# Antibody substitutions against uroporphyrin-III C-methyltransferase

The target is a bacterial uroporphyrin-III C-methyltransferase: MGTLSLKRAYVPPDPNDGIRLLIDRLWPRGVSRSEAAIDCWMKEIAPSVPLRKWFGHDPARFAEFSERYREELDENPEAVAQLCDMVRQHDVTLVYAARDPHINHARVLAEYLAEHECSPNATT

The starting antibody Fv, numbered sequentially along each chain, is: VH: EVQLVQSGAEVKKPGSSVKVSCKASGYTFGVYEISWVRQAPGQGLEWMGVIIPLNGNTNYAQKFQGRVTITADESTSTAYMELSSLRSEDTAVYYCARLDDDSFEYFTYWGQGTLVTVSS VL: NFMLTQPHSVSESPGKTVTISCTRSSGSSGFQDAQWYQQRPGSAPTTVIYEGELTPSGVPDRFSGSIDSSSNSASLTISGLKTEDEADYYCQSQDGDSGYEVFGGGTKLTVL

Modelled complex:
Amino acid sequence: MGTLSLKRAYVPPDPNDGIRLLIDRLWPRGVSRSEAAIDCWMKEIAPSVPLRKWFGHDPARFAEFSERYREELDENPEAVAQLCDMVRQHDVTLVYAARDPHINHARVLAEYLAEHECSPNATT
Amino acid sequence: EVQLVQSGAEVKKPGSSVKVSCKASGYTFGVYEISWVRQAPGQGLEWMGVIIPLNGNTNYAQKFQGRVTITADESTSTAYMELSSLRSEDTAVYYCARLDDDSFEYFTYWGQGTLVTVSS
Amino acid sequence: NFMLTQPHSVSESPGKTVTISCTRSSGSSGFQDAQWYQQRPGSAPTTVIYEGELTPSGVPDRFSGSIDSSSNSASLTISGLKTEDEADYYCQSQDGDSGYEVFGGGTKLTVL
């Protein structure tokens, strides 16, 4: 079972990142493919467009966003299984564009994977 | 409120260089990318490149590679675009622009534009 | 790298509907997203559509957008045209391989 890490797309890649997975629906603005060093772009794992627009990165909405995004992941078993298999077999870094490192969908996804025994560290 | 305020119009001779400034206010400057977009008279918008001020990384459109230099000074919250070896075809309004706070998919904030005229 | 092609001009009467097309040049990648910008004379552009179909806060409901993957195109539709809609309109998309931002050539909308 590999490690699971989170990194903003705007932080330079590191050899220790392992497999770099972009989990946003859209490509990070202003970042070239060579600079991003993305191994796989998993658009289908990202929150739905209506949910993301509603959330608007509002801290007051994050608890409800987290619940709704987990519901979307529950209804997307093929994408979750694919991601789960990768995390079990490799070191993986989830790459995301959001500005806030603590209030974003990448954090929710990492917690979801841990809760579903896809990664070694369940959140408390 | 987010504002991008650019330096004033310039008249340049062919072969010279121009450096346009874009002073940002109303947000944490280093956190957001700044793009430069130009528009020749009667023509469309043309993206020139971008800087990520946090680490100084740049990405330049192929057309301008080797002639454009984009920099940022965090102490003054100011981005700069320098275009060298100017030609008459470089006569344009030059804009700085920043992405939206929430979506990160489109340019919400634009400077007022800087007219650069290249004439002999 | 790709190009975005728009009609040079379109016109229509107040109260009617106009559609402005944006076609991506042929290639292996499909058209994934599109932004639409409105620019009035002497002003910087403003966004009216992003991600092909979404509207920024404050943009009237009469502005809508769509992407047609089969024709590799995006469309901006303005219903209930008003004289203040007279402007230049640019489509824009990112080249995900290079990270470049690509603008269409622009369309002048005249409201007669």

Every structure here, like every gain, loss or neutral effect, is a computational estimate and not a measurement.

## The heavy-chain loops and the light chain beside them

What happens when heavy-chain Tyr32 changes to Arg in CDR-H1, in a starting design whose placement on the target is uncertain?

The mutant ranks worse, and the starting design remains the current lead. The mutant cannot be placed reliably either, so there are no contacts to explain the decline.

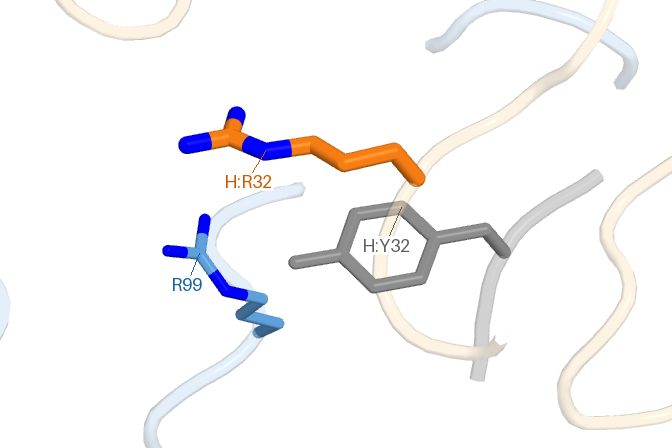
Heavy-chain Tyr32 to Arg near target Arg99, with the old side chain gray, the new one orange and the target blue. Dashes in these pictures mark polar contacts in a single prediction; the description keeps to bonds found in a majority of the models.

How does the same design respond to heavy-chain Val31 to Gly in CDR-H1, heavy-chain Asn59 to Asp in CDR-H2 and light-chain Tyr50 to Lys in the framework?

Predicted affinity is lower. The binding mode is still unresolved, and no single substitution can be blamed.

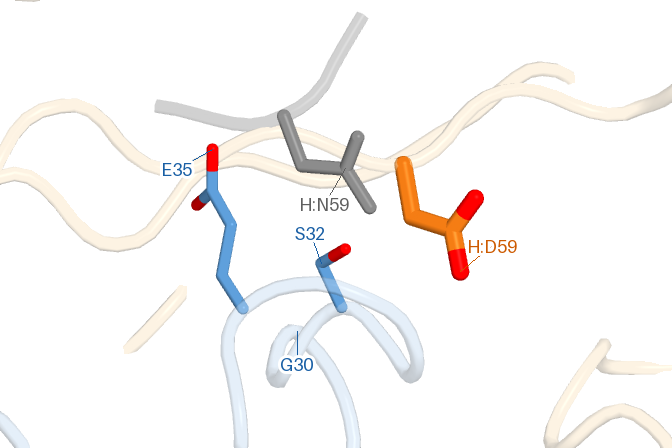
Heavy-chain Asn59 to Asp, with target Gly30, Ser32 and Glu35.

What about heavy-chain Ser103 to Gly in CDR-H3, where the serine's contacts are likewise unknown?

This mutant ranks better and becomes the current lead. The antibody now takes a defined position, with the Gly103 backbone hydrogen-bonded to target Arg52. Glycine allows backbone angles that other residues resist, which may let the loop fit the target.

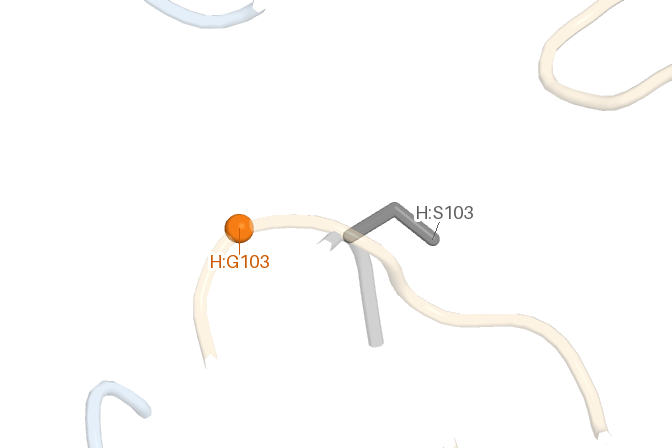
Heavy-chain Ser103 to Gly, with no target residue near enough to be drawn.

Heavy-chain Asp102 in CDR-H3 lies against target His57, Ala98 and Arg99, forming a salt bridge with Arg99 and a hydrogen bond to its backbone. What does Asp102 to Gln do?

The substitution is predicted to be deleterious. Glutamine only grazes target Gly56 and His57. Being longer and uncharged, it probably cannot hold the arginine as aspartate does in this design.

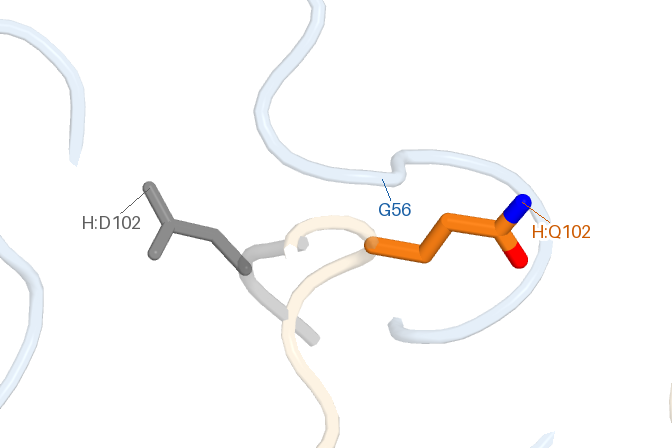
Heavy-chain Asp102 to Gln near target Gly56, with the old binder overlaid on the new pose.

Heavy-chain Tyr32 rests on target Arg99, and heavy-chain Val50 skims target Gly30. Light-chain Gln94 in CDR-L3 hydrogen-bonds to target Arg29 and the Pro28 backbone. What follows from combining Tyr32 to Gln, Val50 to Tyr and Gln94 to Tyr?

The mutant ranks far worse and no longer has a dependable position on the target. Lost hydrogen bonds or crowding by the new tyrosines could be responsible, but the effects cannot be separated.

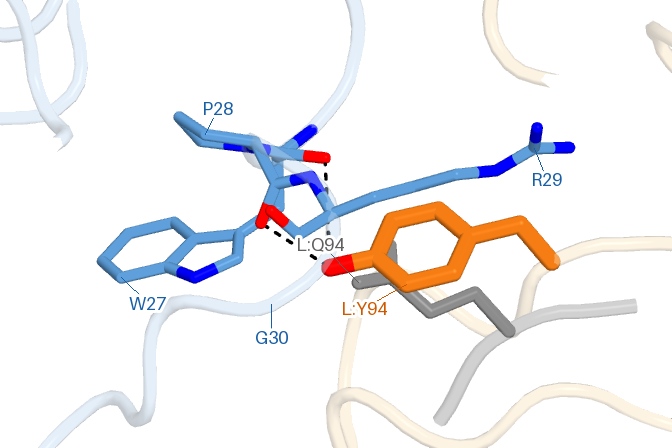
Light-chain Gln94 to Tyr, with target Trp27, Pro28, Arg29 and Gly30.

## CDR-L3, CDR-H3 and the target surface around Trp27

Light-chain Gly96 in CDR-L3 makes only glancing contact with target Trp27, Val31, Ser32 and Arg33. How does Gly96 to Ile fare?

Predicted affinity is higher, and the substitution is carried forward. Ile96 packs against target Trp27 and Arg33, and its backbone hydrogen-bonds to that of Arg33. A branched hydrocarbon suits an indole ring and the nonpolar stem of arginine. This apparently outweighs the loss of light-chain Asp33's packing on target Leu26 and of light-chain Asp97's backbone bond to target Arg33.

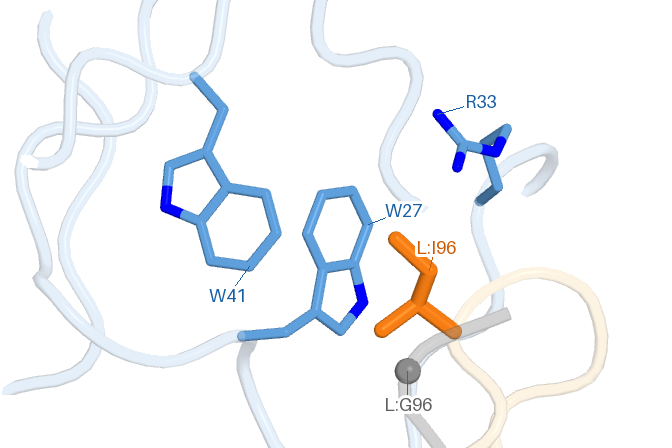
Light-chain Gly96 to Ile, with target Trp27, Arg33 and Trp41.

What if light-chain Ile96 to Asp, at that same site, is paired with heavy-chain Leu99 to Glu, where the CDR-H3 leucine just brushes target Arg29?

The pair is far inferior by the score, despite new salt bridges from Glu99 to target Arg29 and Arg99 and from Asp96 to target Arg33. Light-chain Asp33 and Gln94 lose their bonds to target Arg29, and position 96 loses its backbone bond. Stripping water from the new charges may cost more than the salt bridges repay.

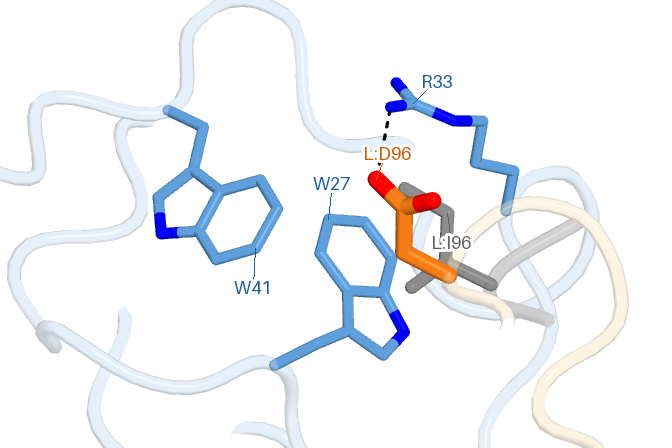
Light-chain Ile96 to Asp, with target Trp27, Arg33 and Trp41.

Heavy-chain Phe104 in CDR-H3 leans on target Arg52 and Lys53, while light-chain Asp33 and Gln94 make polar bonds to target Arg29. What is the effect of Phe104 to Thr, Asp33 to Phe and Gln94 to Ile?

Together they rank worse. Thr104 keeps only target Lys53, Phe33 trades a salt bridge for contact with target Leu26 and Trp41, and Ile94 touches target Arg29 without hydrogen bonding. Losing the ring at 104 or the polar partners of the arginine could each contribute.

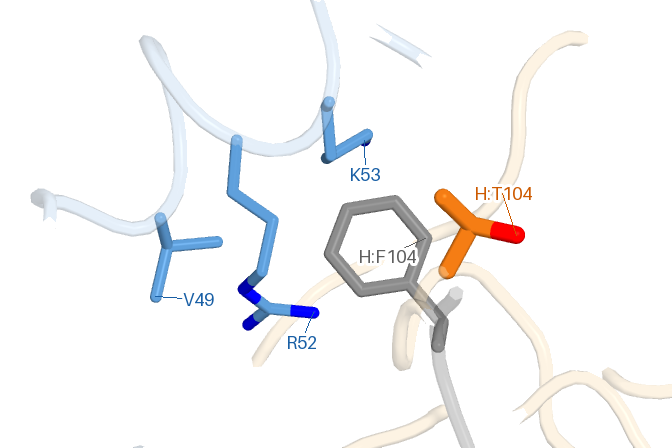
Heavy-chain Phe104 to Thr, with target Val49, Arg52 and Lys53.

## The loops around target Tyr10, Arg29 and Arg52

Heavy-chain Val31 sits against target Arg99, and heavy-chain Phe107 in CDR-H3 has no lasting target contact. How do Val31 to Asp and Phe107 to Glu perform together?

The combination is predicted to be beneficial, and both join the current lead. Asp31 stays on target Arg99, and its backbone hydrogen-bonds to target Arg8, while Glu107 finds no steady partner. Heavy-chain Phe104 gains contact with target Phe65, though light-chain Gln94 loses its hydrogen bond to target Arg29. Added negative charge may suit this arginine-rich surface, but neither substitution can be credited alone.

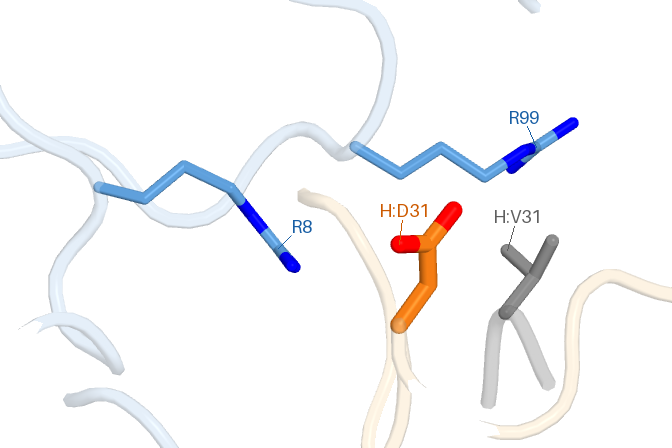
Heavy-chain Val31 to Asp, with target Arg8 and Arg99.

Heavy-chain Leu54 in CDR-H2 contacts target Tyr10. Light-chain Glu51 in CDR-L2 contacts target Leu26 and forms a salt bridge with target Arg52. What comes of Leu54 to His with Glu51 to Asn?

The mutant has lower predicted affinity. His54 has no stable contact, and Asn51 only grazes target Arg25, Leu26 and Arg52. Heavy-chain Asp102 picks up target Ala97, which seems too little to replace a hydrophobic contact and a charge pair.

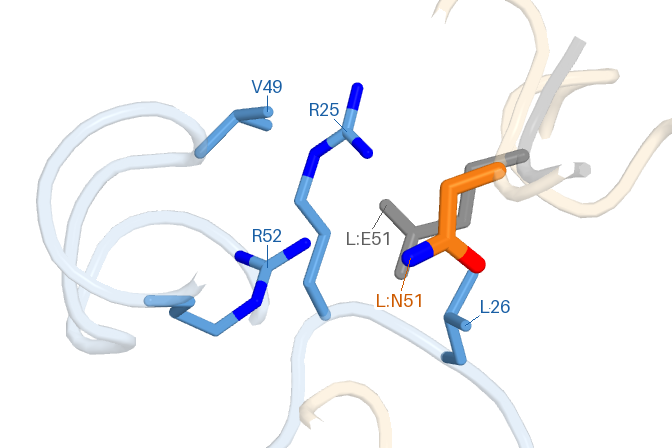
Light-chain Glu51 to Asn, with target Arg25, Leu26, Val49 and Arg52.

Light-chain Asp33 now bonds to target Arg29 through its own backbone. Light-chain Ser98 and Gly99 lie loosely by the target stretch from Gly30 to Ser32. What do Asp33 to Phe, Ser98 to Gln and Gly99 to Tyr do?

They are predicted to be about neutral and are not kept. Tyr99 covers target Arg29 through Ser32 and hydrogen-bonds to the Gly30 backbone, but Phe33 and Gln98 make no steady contact. Hydrogen bonds also shift elsewhere, and the gains and losses may cancel.

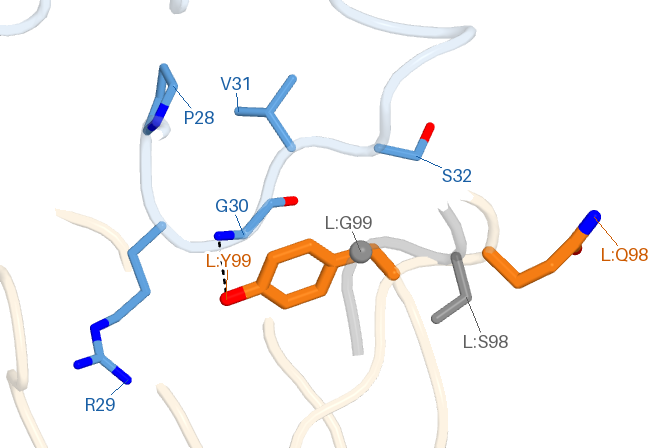
Light-chain Gly99 to Tyr and Ser98 to Gln, with target Pro28 through Ser32.

Heavy-chain Phe104 now sits among target Arg52, Phe55, His57, Phe65 and His105. Heavy-chain Glu33 and Glu105 scarcely reach target Arg29 and Gly56, respectively. Where do Glu33 to Leu, Phe104 to Tyr and Glu105 to Leu leave the design?

It is superior by the score and takes over as the current lead. Tyr104 keeps most of the ring's contacts and hydrogen-bonds to both the side chain and backbone of target His105. Leu33 packs against target Tyr10 and Arg29, while Leu105 has no regular partner. Heavy-chain Leu99, Asp100 and Asp101 also gain contacts with target Arg29 or Tyr10. A well-placed hydroxyl and added nonpolar packing are both plausible causes, though neither is tested alone.

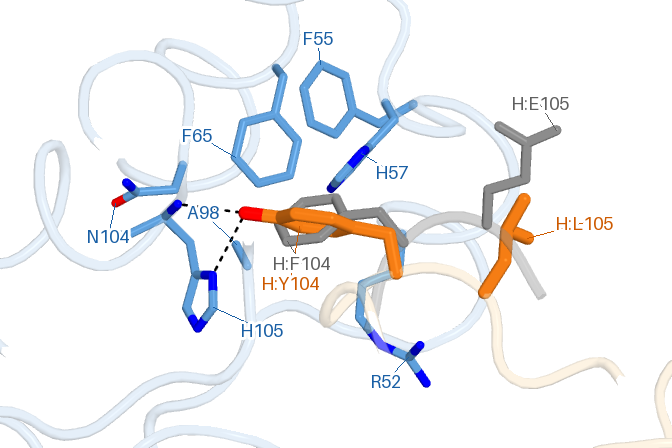
Heavy-chain Phe104 to Tyr and Glu105 to Leu, with target Arg52, Phe55, His57, Ala98 and His105.

## Contacts along target Arg25 to Arg33

Light-chain Gly99 still only skims target Gly30, Val31 and Ser32. What is the result of Gly99 to Asn?

The mutant ranks about the same, so glycine stays. Asn99 hydrogen-bonds to the backbone of target Gly30 and Val31, but light-chain Gln94 gives up its packing on target Arg29 and its bond to target Gly30. The new contacts may simply replace old ones.

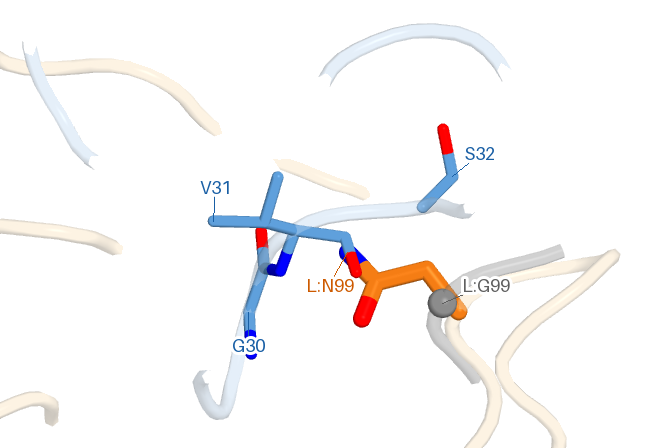
Light-chain Gly99 to Asn, with target Gly30, Val31 and Ser32.

Light-chain Tyr50 lightly touches target Lys53, and light-chain Asp97 forms a salt bridge with target Arg33. How does Tyr50 to Gln with Asp97 to Glu compare?

Predicted affinity is essentially unchanged, and the current lead stands. Gln50 has no persistent contact. Glu97 keeps the salt bridge and packs on target Arg33 as light-chain Ile96 ceases to, which suggests that either acid can serve here.

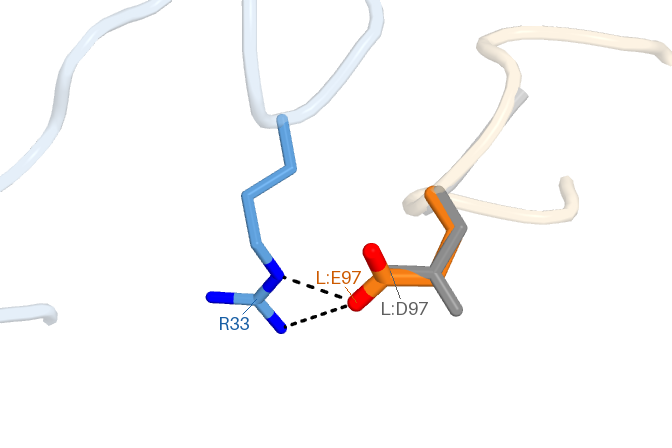
Light-chain Asp97 to Glu beside target Arg33.

Light-chain Gln32 in CDR-L1 is in marginal contact with target Arg25, Leu26 and Lys43. What about Gln32 to Asp?

The predicted effect is roughly neutral, and the substitution is dropped. Asp32 does form a salt bridge with target Arg25, but competition from water may leave that pairing with little net value.

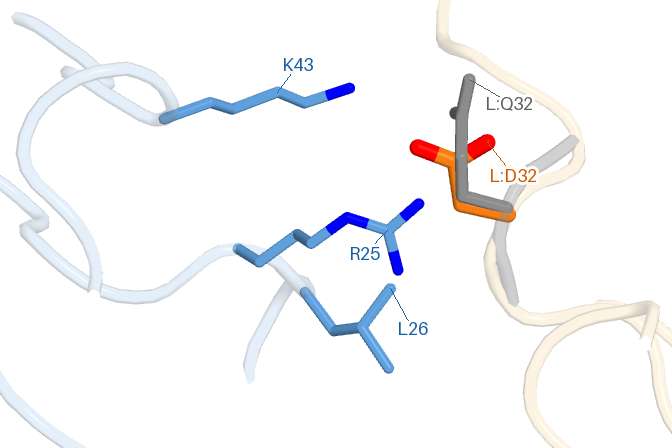
Light-chain Gln32 to Asp, with target Arg25, Leu26 and Lys43.

Heavy-chain Asp31 rests on target Arg99. Heavy-chain Tyr106 in CDR-H3 lies against target Leu26 and Arg52, with its backbone bonded to target Arg29. What happens with Asp31 to Tyr and Tyr106 to Trp?

The mutant is about level with the current lead, which is retained. Tyr31 still contacts target Arg99. Trp106 keeps the backbone bond and target Leu26 but exchanges packing on target Arg52 for Trp27 and Arg29. The larger rings appear to redistribute contacts without improving the fit.

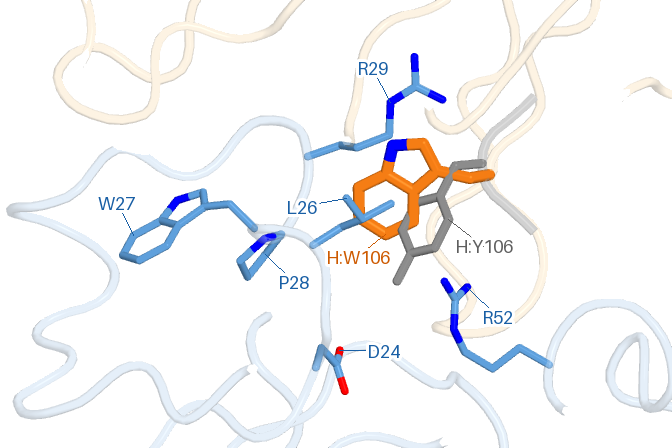
Heavy-chain Tyr106 to Trp, with target Leu26, Trp27, Arg29 and Arg52.

## The interface as a whole

The best design ranks far better than the start. It carries heavy-chain Val31 to Asp, Glu33 to Leu, Ser103 to Gly, Phe104 to Tyr, Glu105 to Leu and Phe107 to Glu, along with light-chain Gly96 to Ile.

Its sequence is: VH: EVQLVQSGAEVKKPGSSVKVSCKASGYTFGDYLISWVRQAPGQGLEWMGVIIPLNGNTNYAQKFQGRVTITADESTSTAYMELSSLRSEDTAVYYCARLDDDGYLYETYWGQGTLVTVSS VL: NFMLTQPHSVSESPGKTVTISCTRSSGSSGFQDAQWYQQRPGSAPTTVIYEGELTPSGVPDRFSGSIDSSSNSASLTISGLKTEDEADYYCQSQDIDSGYEVFGGGTKLTVL

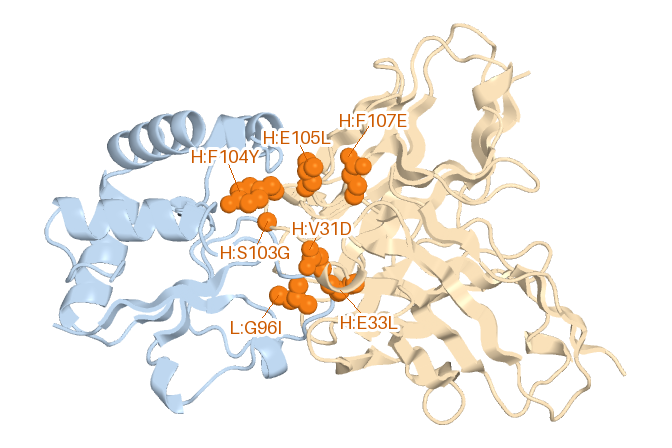
The final complex, with the target pale blue, the binder pale orange and side chains that differ from the start as orange spheres.

The predictions favor an interface centred on heavy-chain CDR-H3, with glycine at 103 and aromatic residues at 104 and 106. Tyrosine suits 104, where it can hydrogen-bond to target His105. Much of this loop gathers around target Arg29, as does light-chain Gln94, and aspartate is preferred to glutamine at heavy-chain 102.

Around that centre, they favor nonpolar side chains at light-chain 96, against target Trp27, and at heavy-chain 33 and 54, against target Tyr10. Acids at light-chain 51 and 97 pair with target Arg52 and Arg33. Of the retained substitutions, only heavy-chain Gly103 and light-chain Ile96 are supported by single mutants.

The predictions argue against replacing heavy-chain Tyr32 or Leu54, or light-chain Glu51 or Gln94, although most of that evidence comes from combined substitutions. They also discourage placing acids at heavy-chain 99 and light-chain 96 together. Even on this arginine-rich target, an extra salt bridge or hydrogen bond need not raise predicted affinity, especially when it displaces an existing contact.